User: The target is a DUF4376 domain-containing protein from Escherichia coli: MWKKISNPQWADKDHTAVNCMVKFEHIEQAVPFTATASDTEAYGRDIYAACLRGEAGEIAEYVQPSISPEKARETQNRRDQRLA
The starting design is a 64-residue minibinder: DQELLKKAVEVYESEPFKNAEQRQKFFKALKFFINAILSGEKIDEEEFRKIAKEFKEVLREILQ

The predicted pose of the binder on its target:
Amino acid sequence: MWKKISNPQWADKDHTAVNCMVKFEHIEQAVPFTATASDTEAYGRDIYAACLRGEAGEIAEYVQPSISPEKARETQNRRDQRLA
Amino acid sequence: DQELLKKAVEVYESEPFKNAEQRQKFFKALKFFINAILSGEKIDEEEFRKIAKEFKEVLREILQ
């Protein structure tokens, strides 16, 4: 059973999952958790619902994409035409 | 077990993930480990050890 949820933050732009830290009763330290409405475990669905009800405060907006690095801009660059 | 969780928290806070797939693998493995801990005495000790070992390997891959 969990006792406290903190630092809730959307895990994606579509708001389908919430990242947070959860203090479970039998675990000495808070652990990271990703909560969804479709979690296979009842306690996971409970954590998601609590986040949506605001019991852990406002859910922070999605931040920090870990997507592949963007390509350097290559369209019309101002490099002196290396070409002929 | 508490030591392994402590390492998991350090990984989460440092966010060393190379891509979204690695991040998802971390959270999936972590959830399996949390479920094993919460199962308490319902889970066989050998099965618990296997789950913990798999999570340690996931952490090792992320931290290398």
Where does it sit?

Reply: Binder L5, Y12, F27, L30, I34, I37 and L38, on two helices, cover a hydrophobic patch formed by target M21, F24, I27, V31, P32 and Y43. Polar contacts reach target Q29, D39 and Y43. None of these binders has been made or assayed, so all structures and outcomes are predictions.

User: Binder E15, in a loop, has no stable target contact. What does E15→N do?

Reply: It is predicted to be harmless. The pose shifts and N15 grazes target S66, apparently too lightly to matter. The parent sequence stays.

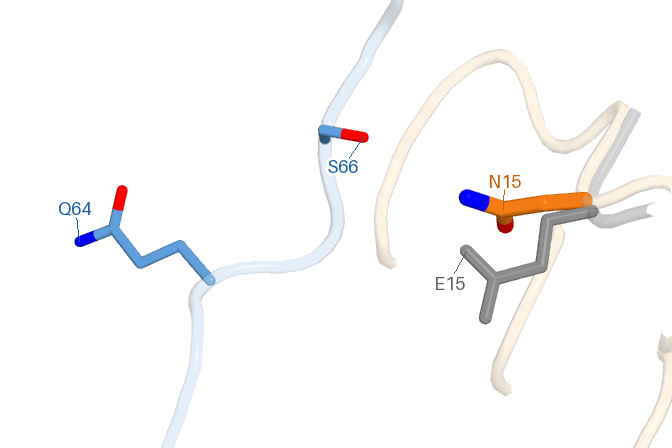
E15→N near target Q64 and S66, with the old side chain gray, the new one orange and target residues blue. Only one of the repeated predictions is pictured each time, with dashes for its possible hydrogen bonds; some don't hold up in repeat predictions, and the text doesn't count them.

User: In the first helix, L5 rests on target I27 and V31, while A8 makes no lasting contact. What about L5→K + A8→G?

Reply: Predicted affinity falls sharply, and the mutant has no reliable pose. Lysine brings charge to a greasy patch and glycine can loosen a helix, so either could be responsible.

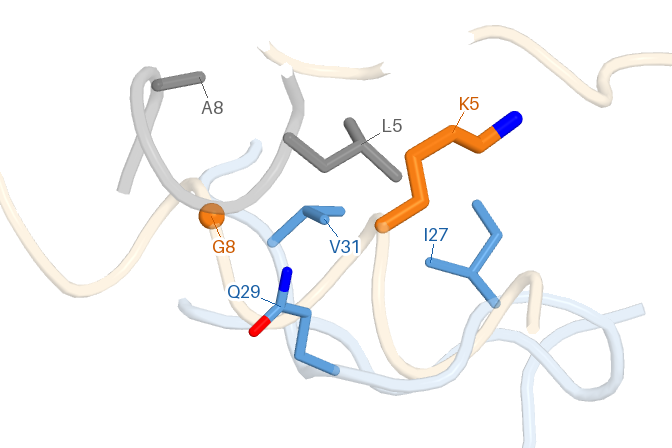
L5→K + A8→G, overlaid on the parent's pose, with target I27, Q29 and V31.

User: On that helix, K6 brushes target Q29 and E13 has no regular partner. And K6→S + E13→Q?

Reply: The pair is predicted to be tolerated. S6 hydrogen-bonds to target Q29 and Q13 stays free, but with no net gain, neither is kept.

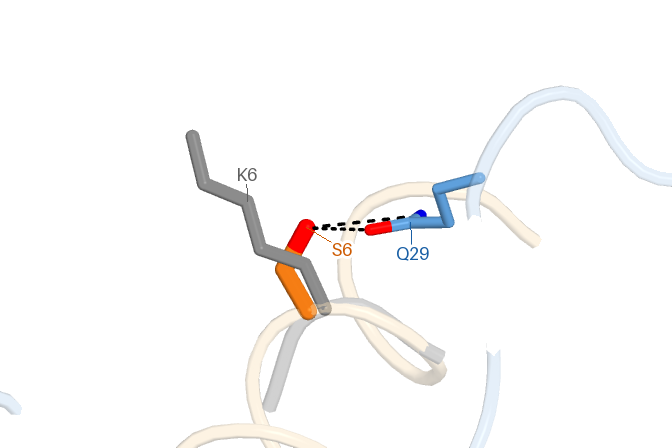
K6→S beside target Q29, with the old binder overlaid on the new pose.

User: Binder Q2 lies against target E28 and has a backbone hydrogen bond with target Q29. How does Q2→M fare?

Reply: Predicted affinity hardly moves. M2 leans on both residues, perhaps making up for the lost bond. The parent sequence stands.

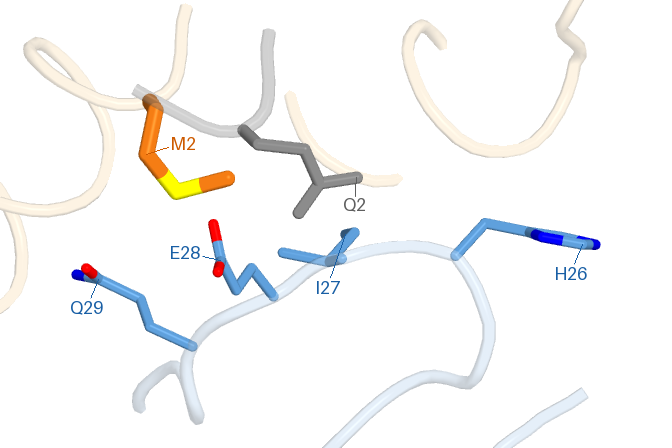
Q2→M with target H26, I27, E28 and Q29.

User: Back to L5, on target I27 and V31, and the unengaged A8. What of L5→S + A8→V?

Reply: This is predicted to weaken binding. S5 touches target Q29 instead, and V8 meets target P32. Serine is probably too small and polar to replace leucine, though valine, a poor helix former, may contribute.

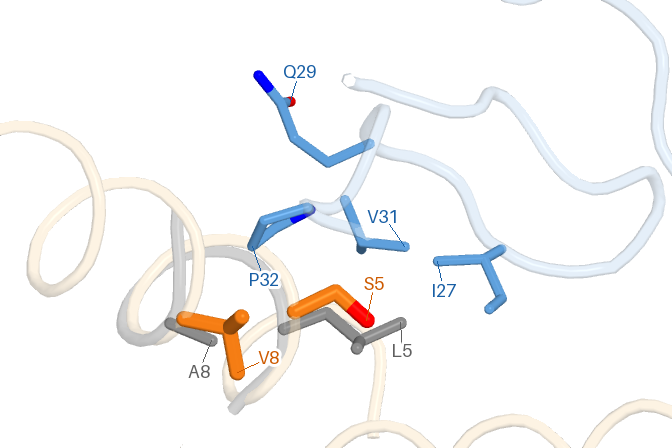
L5→S + A8→V with target I27, Q29, V31 and P32.

User: Loop residue K18 has no steady partner, and L38, in the second helix, sits on target F24 and Y43. What about K18→Q + L38→I?

Reply: The mutant is predicted to be harmless, and is not kept. In a shifted pose, Q18 skims target I67 and I38 retains both aromatic partners, suggesting that either aliphatic shape fits.

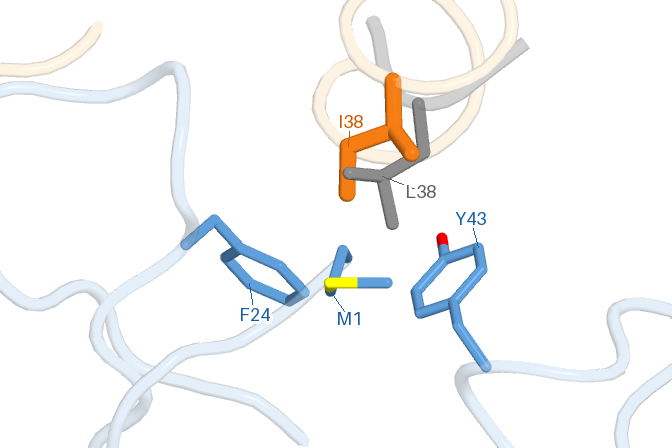
L38→I with target M1, F24 and Y43, the old binder overlaid on the new pose.

User: Suppose L5→F alone alters the contact with target I27 and V31?

Reply: Predicted affinity holds level. F5 keeps both and adds target Q29. The position seems to accept a larger hydrophobic group without rewarding it, so leucine stays.

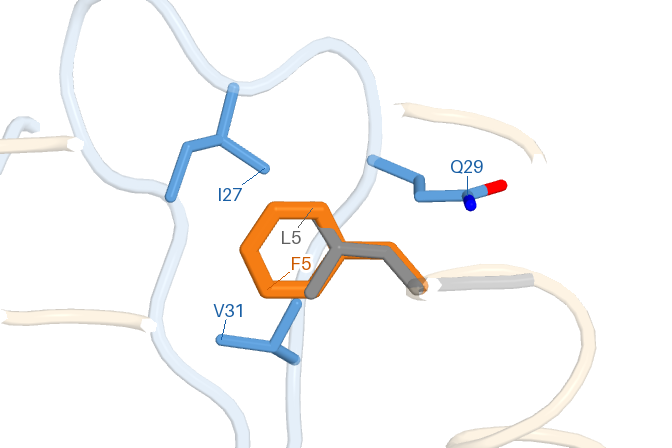
L5→F with target I27, Q29 and V31, the old binder overlaid on the new pose.

User: Binder D1 has no stable contact, and F27, in the second helix, lies on target P32. What does D1→S + F27→M do?

Reply: Predicted affinity rises sharply, and this becomes the parent sequence. S1 stays free, while M27 stretches along target P32, F33 and T34. The pose shifts, letting binder R23 lie on target P65 and hydrogen-bond to the backbone of target V63. Flexible methionine may follow this strand better than a rigid ring, although neither mutation is tried alone.

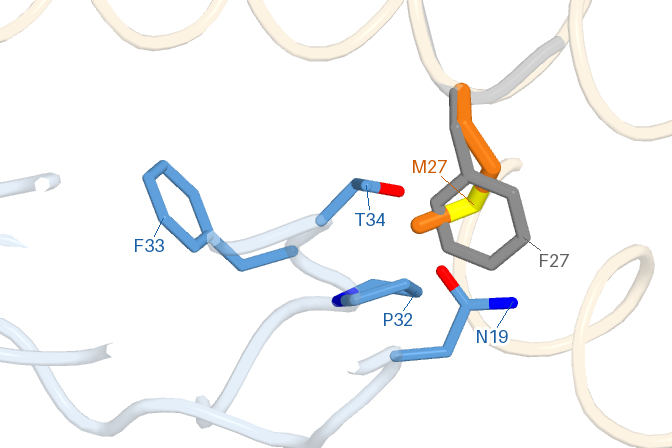
F27→M with target N19, P32, F33 and T34, the old binder overlaid on the new pose.

User: So R23 holds target V63 and P65, and binder N19, in the loop, grazes P65. What about N19→H + R23→Q?

Reply: That is predicted to be harmful. H19 has no steady contact, and Q23 only skims target N19 and P65. Glutamine may be too short to reach the V63 backbone.

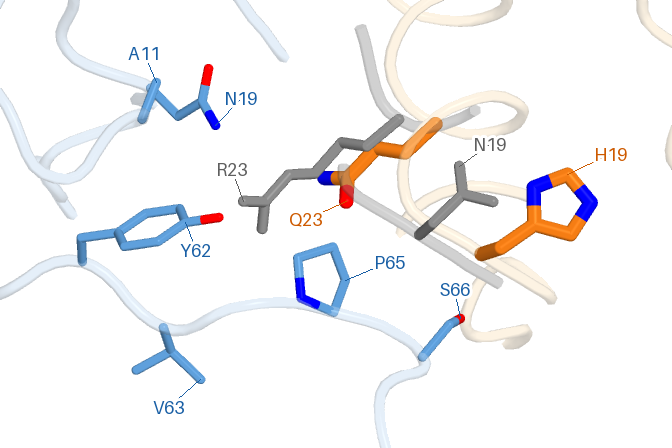
N19→H + R23→Q with target A11, N19, Y62, V63, P65 and S66.

User: In the second helix, A20 rests on target P65, while K31 touches target F33 and forms a salt bridge with target D39. And A20→G + K31→D?

Reply: Predicted affinity decreases. G20 loses its contact, D31 puts negative charge beside target D39, and the pose shifts, detaching binder R23. Repulsion, lost packing or a looser helix could each contribute.

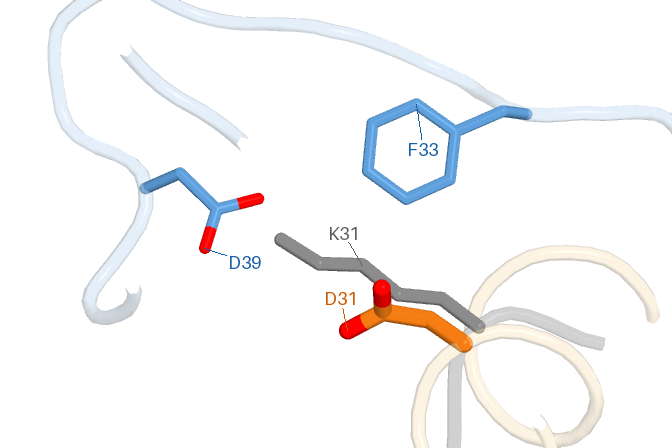
K31→D with target F33 and D39.

User: In the binder's loop, P16 is unengaged and N19 brushes target P65. How about P16→L + N19→S?

Reply: It is predicted to be tolerated, but is not carried forward. L16 grazes target T75 and R78, and S19 has no lasting partner. The pose shifts and binder R23 loses its hold, so the contacts do not readily explain the level result.

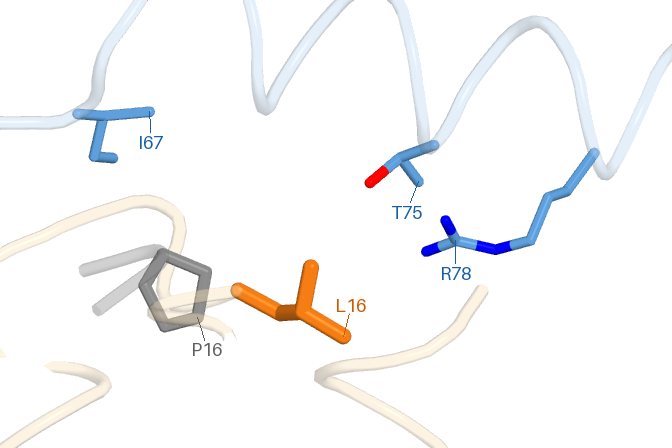
P16→L with target I67, T75 and R78.

User: Binder Q2 has its backbone bond with target Q29, and A8 now skims target P32. What does Q2→K + A8→L give?

Reply: The pair is predicted to be damaging. Neither new residue makes a stable contact, and binder R23 loses its bond to target V63. The mutations may unsettle how the helices sit, but their effects cannot be separated.

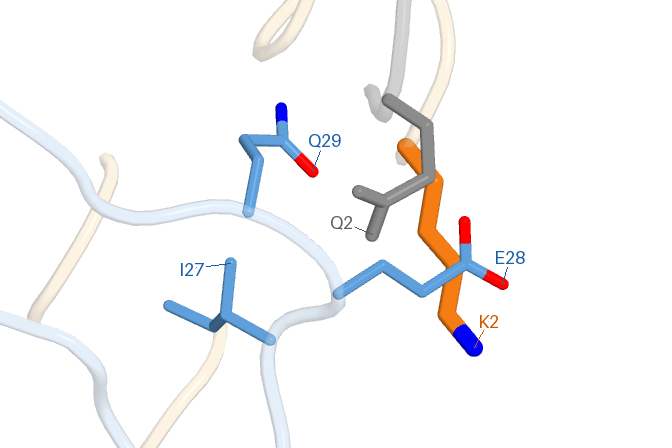
Q2→K with target I27, E28 and Q29.

User: Binder K6 grazes target Q29, and K18 now brushes target P65, S66 and I67. What about K6→S + K18→R?

Reply: Predicted affinity increases, making this the parent sequence. S6 hydrogen-bonds to target Q29, and R18 settles against target I67. K6→S gave no gain in its earlier pairing, which hints at arginine's broader packing surface, but the parent differed then.

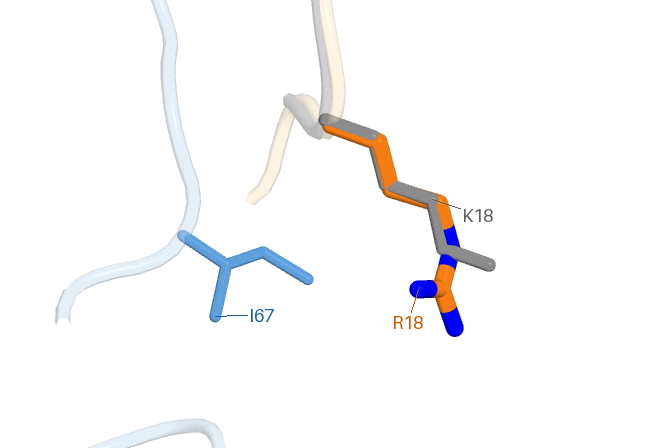
K18→R beside target I67.

User: Binder N19 lightly touches target P65, and N35, in the second helix, hydrogen-bonds to target Y43. And N19→L + N35→V?

Reply: This is predicted to weaken binding greatly. L19 has no steady contact, and V35 lies against target E41. Valine's side chain cannot hydrogen-bond to tyrosine, a plausible cause given that position 19 tolerated serine, though leucine may share the blame.

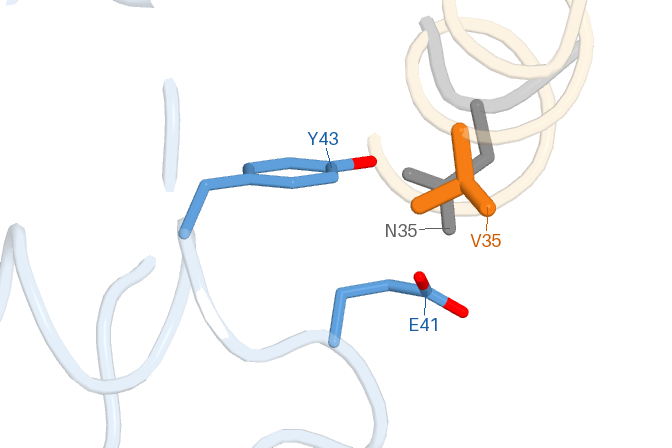
N35→V with target E41 and Y43.

User: Binder R23 still bonds to the backbone of target V63 and rests on target P65. What does R23→Q do alone?

Reply: Predicted affinity falls. Q23 keeps P65 but loses the hydrogen bond, suggesting that arginine's reach matters. This mutation could also account for the earlier decline alongside N19→H.

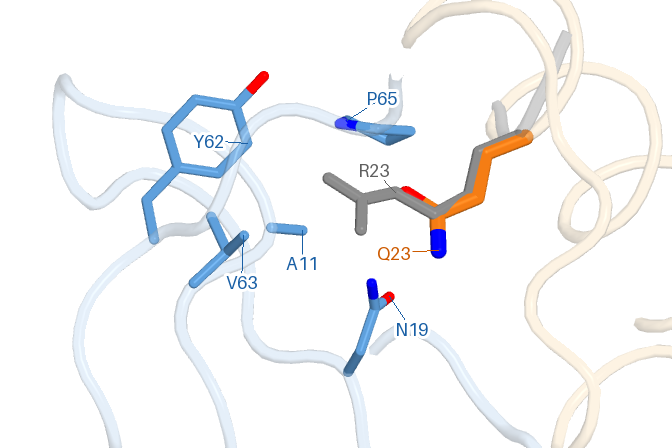
R23→Q with target A11, N19, Y62, V63 and P65.

User: Binder K31 touches target F33, hydrogen-bonds to the backbone of target T34 and pairs with target D39. What about K31→G?

Reply: It is predicted to be advantageous, and becomes the parent sequence. G31 has no stable target contact, so the contacts do not explain the gain. Perhaps confining lysine costs more than its bonds repay, and glycine removes it without bringing aspartate's charge near target D39.

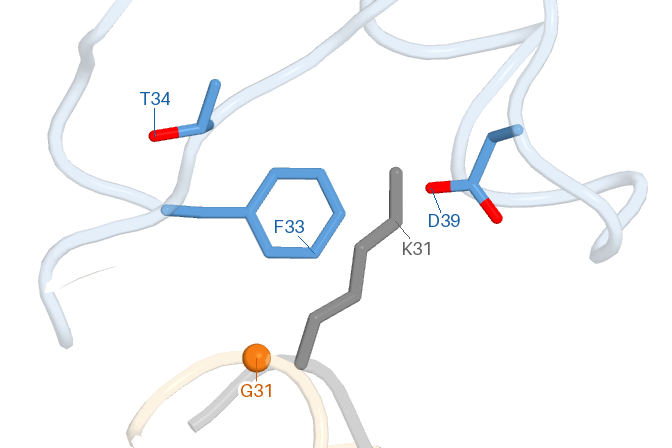
K31→G with target F33, T34 and D39.

User: Which design is best overall?

Reply: That last mutant, carrying D1→S + K6→S + K18→R + F27→M + K31→G. Its interface is modelled confidently, and its predicted affinity is far above the start's.

The final sequence is: SQELLSKAVEVYESEPFRNAEQRQKFMKALGFFINAILSGEKIDEEEFRKIAKEFKEVLREILQ

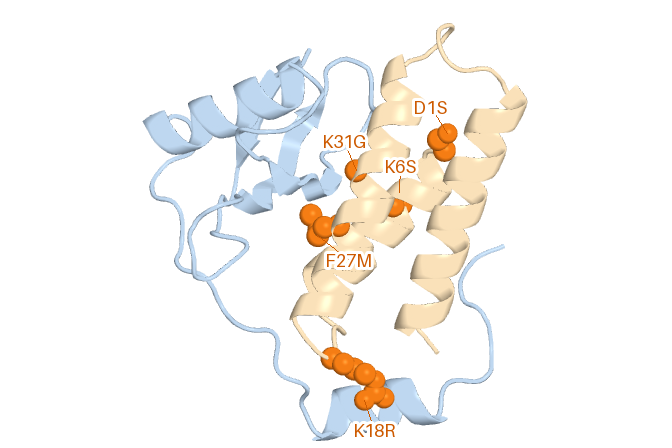
The whole final complex, with the target pale blue, the binder pale orange and side chains that differ from the start as orange spheres.

User: What does this target want from a binder?

Reply: The predictions favor hydrophobic cover with a few polar anchors. Binder position 5 takes leucine or phenylalanine near target V31, and position 38 takes leucine or isoleucine on target F24 and Y43. Methionine at 27, along target P32 to T34, accompanies the largest gain. Binder V9, Y12, L30, I34 and I37 complete the patch, though none is varied.

Around it, the predictions favor binder R23 reaching the backbone of target V63, and probably N35 bonding to target Y43. Binder S6 and R18 are predicted to help as a pair, and glycine beats lysine at 31 despite giving up a salt bridge.

They disfavor glutamine at binder position 23. On the weaker evidence of paired mutations, they also argue against polar or charged side chains at 5, replacing A8, glycine at 20, valine at 35, and an acid at 31 facing target D39.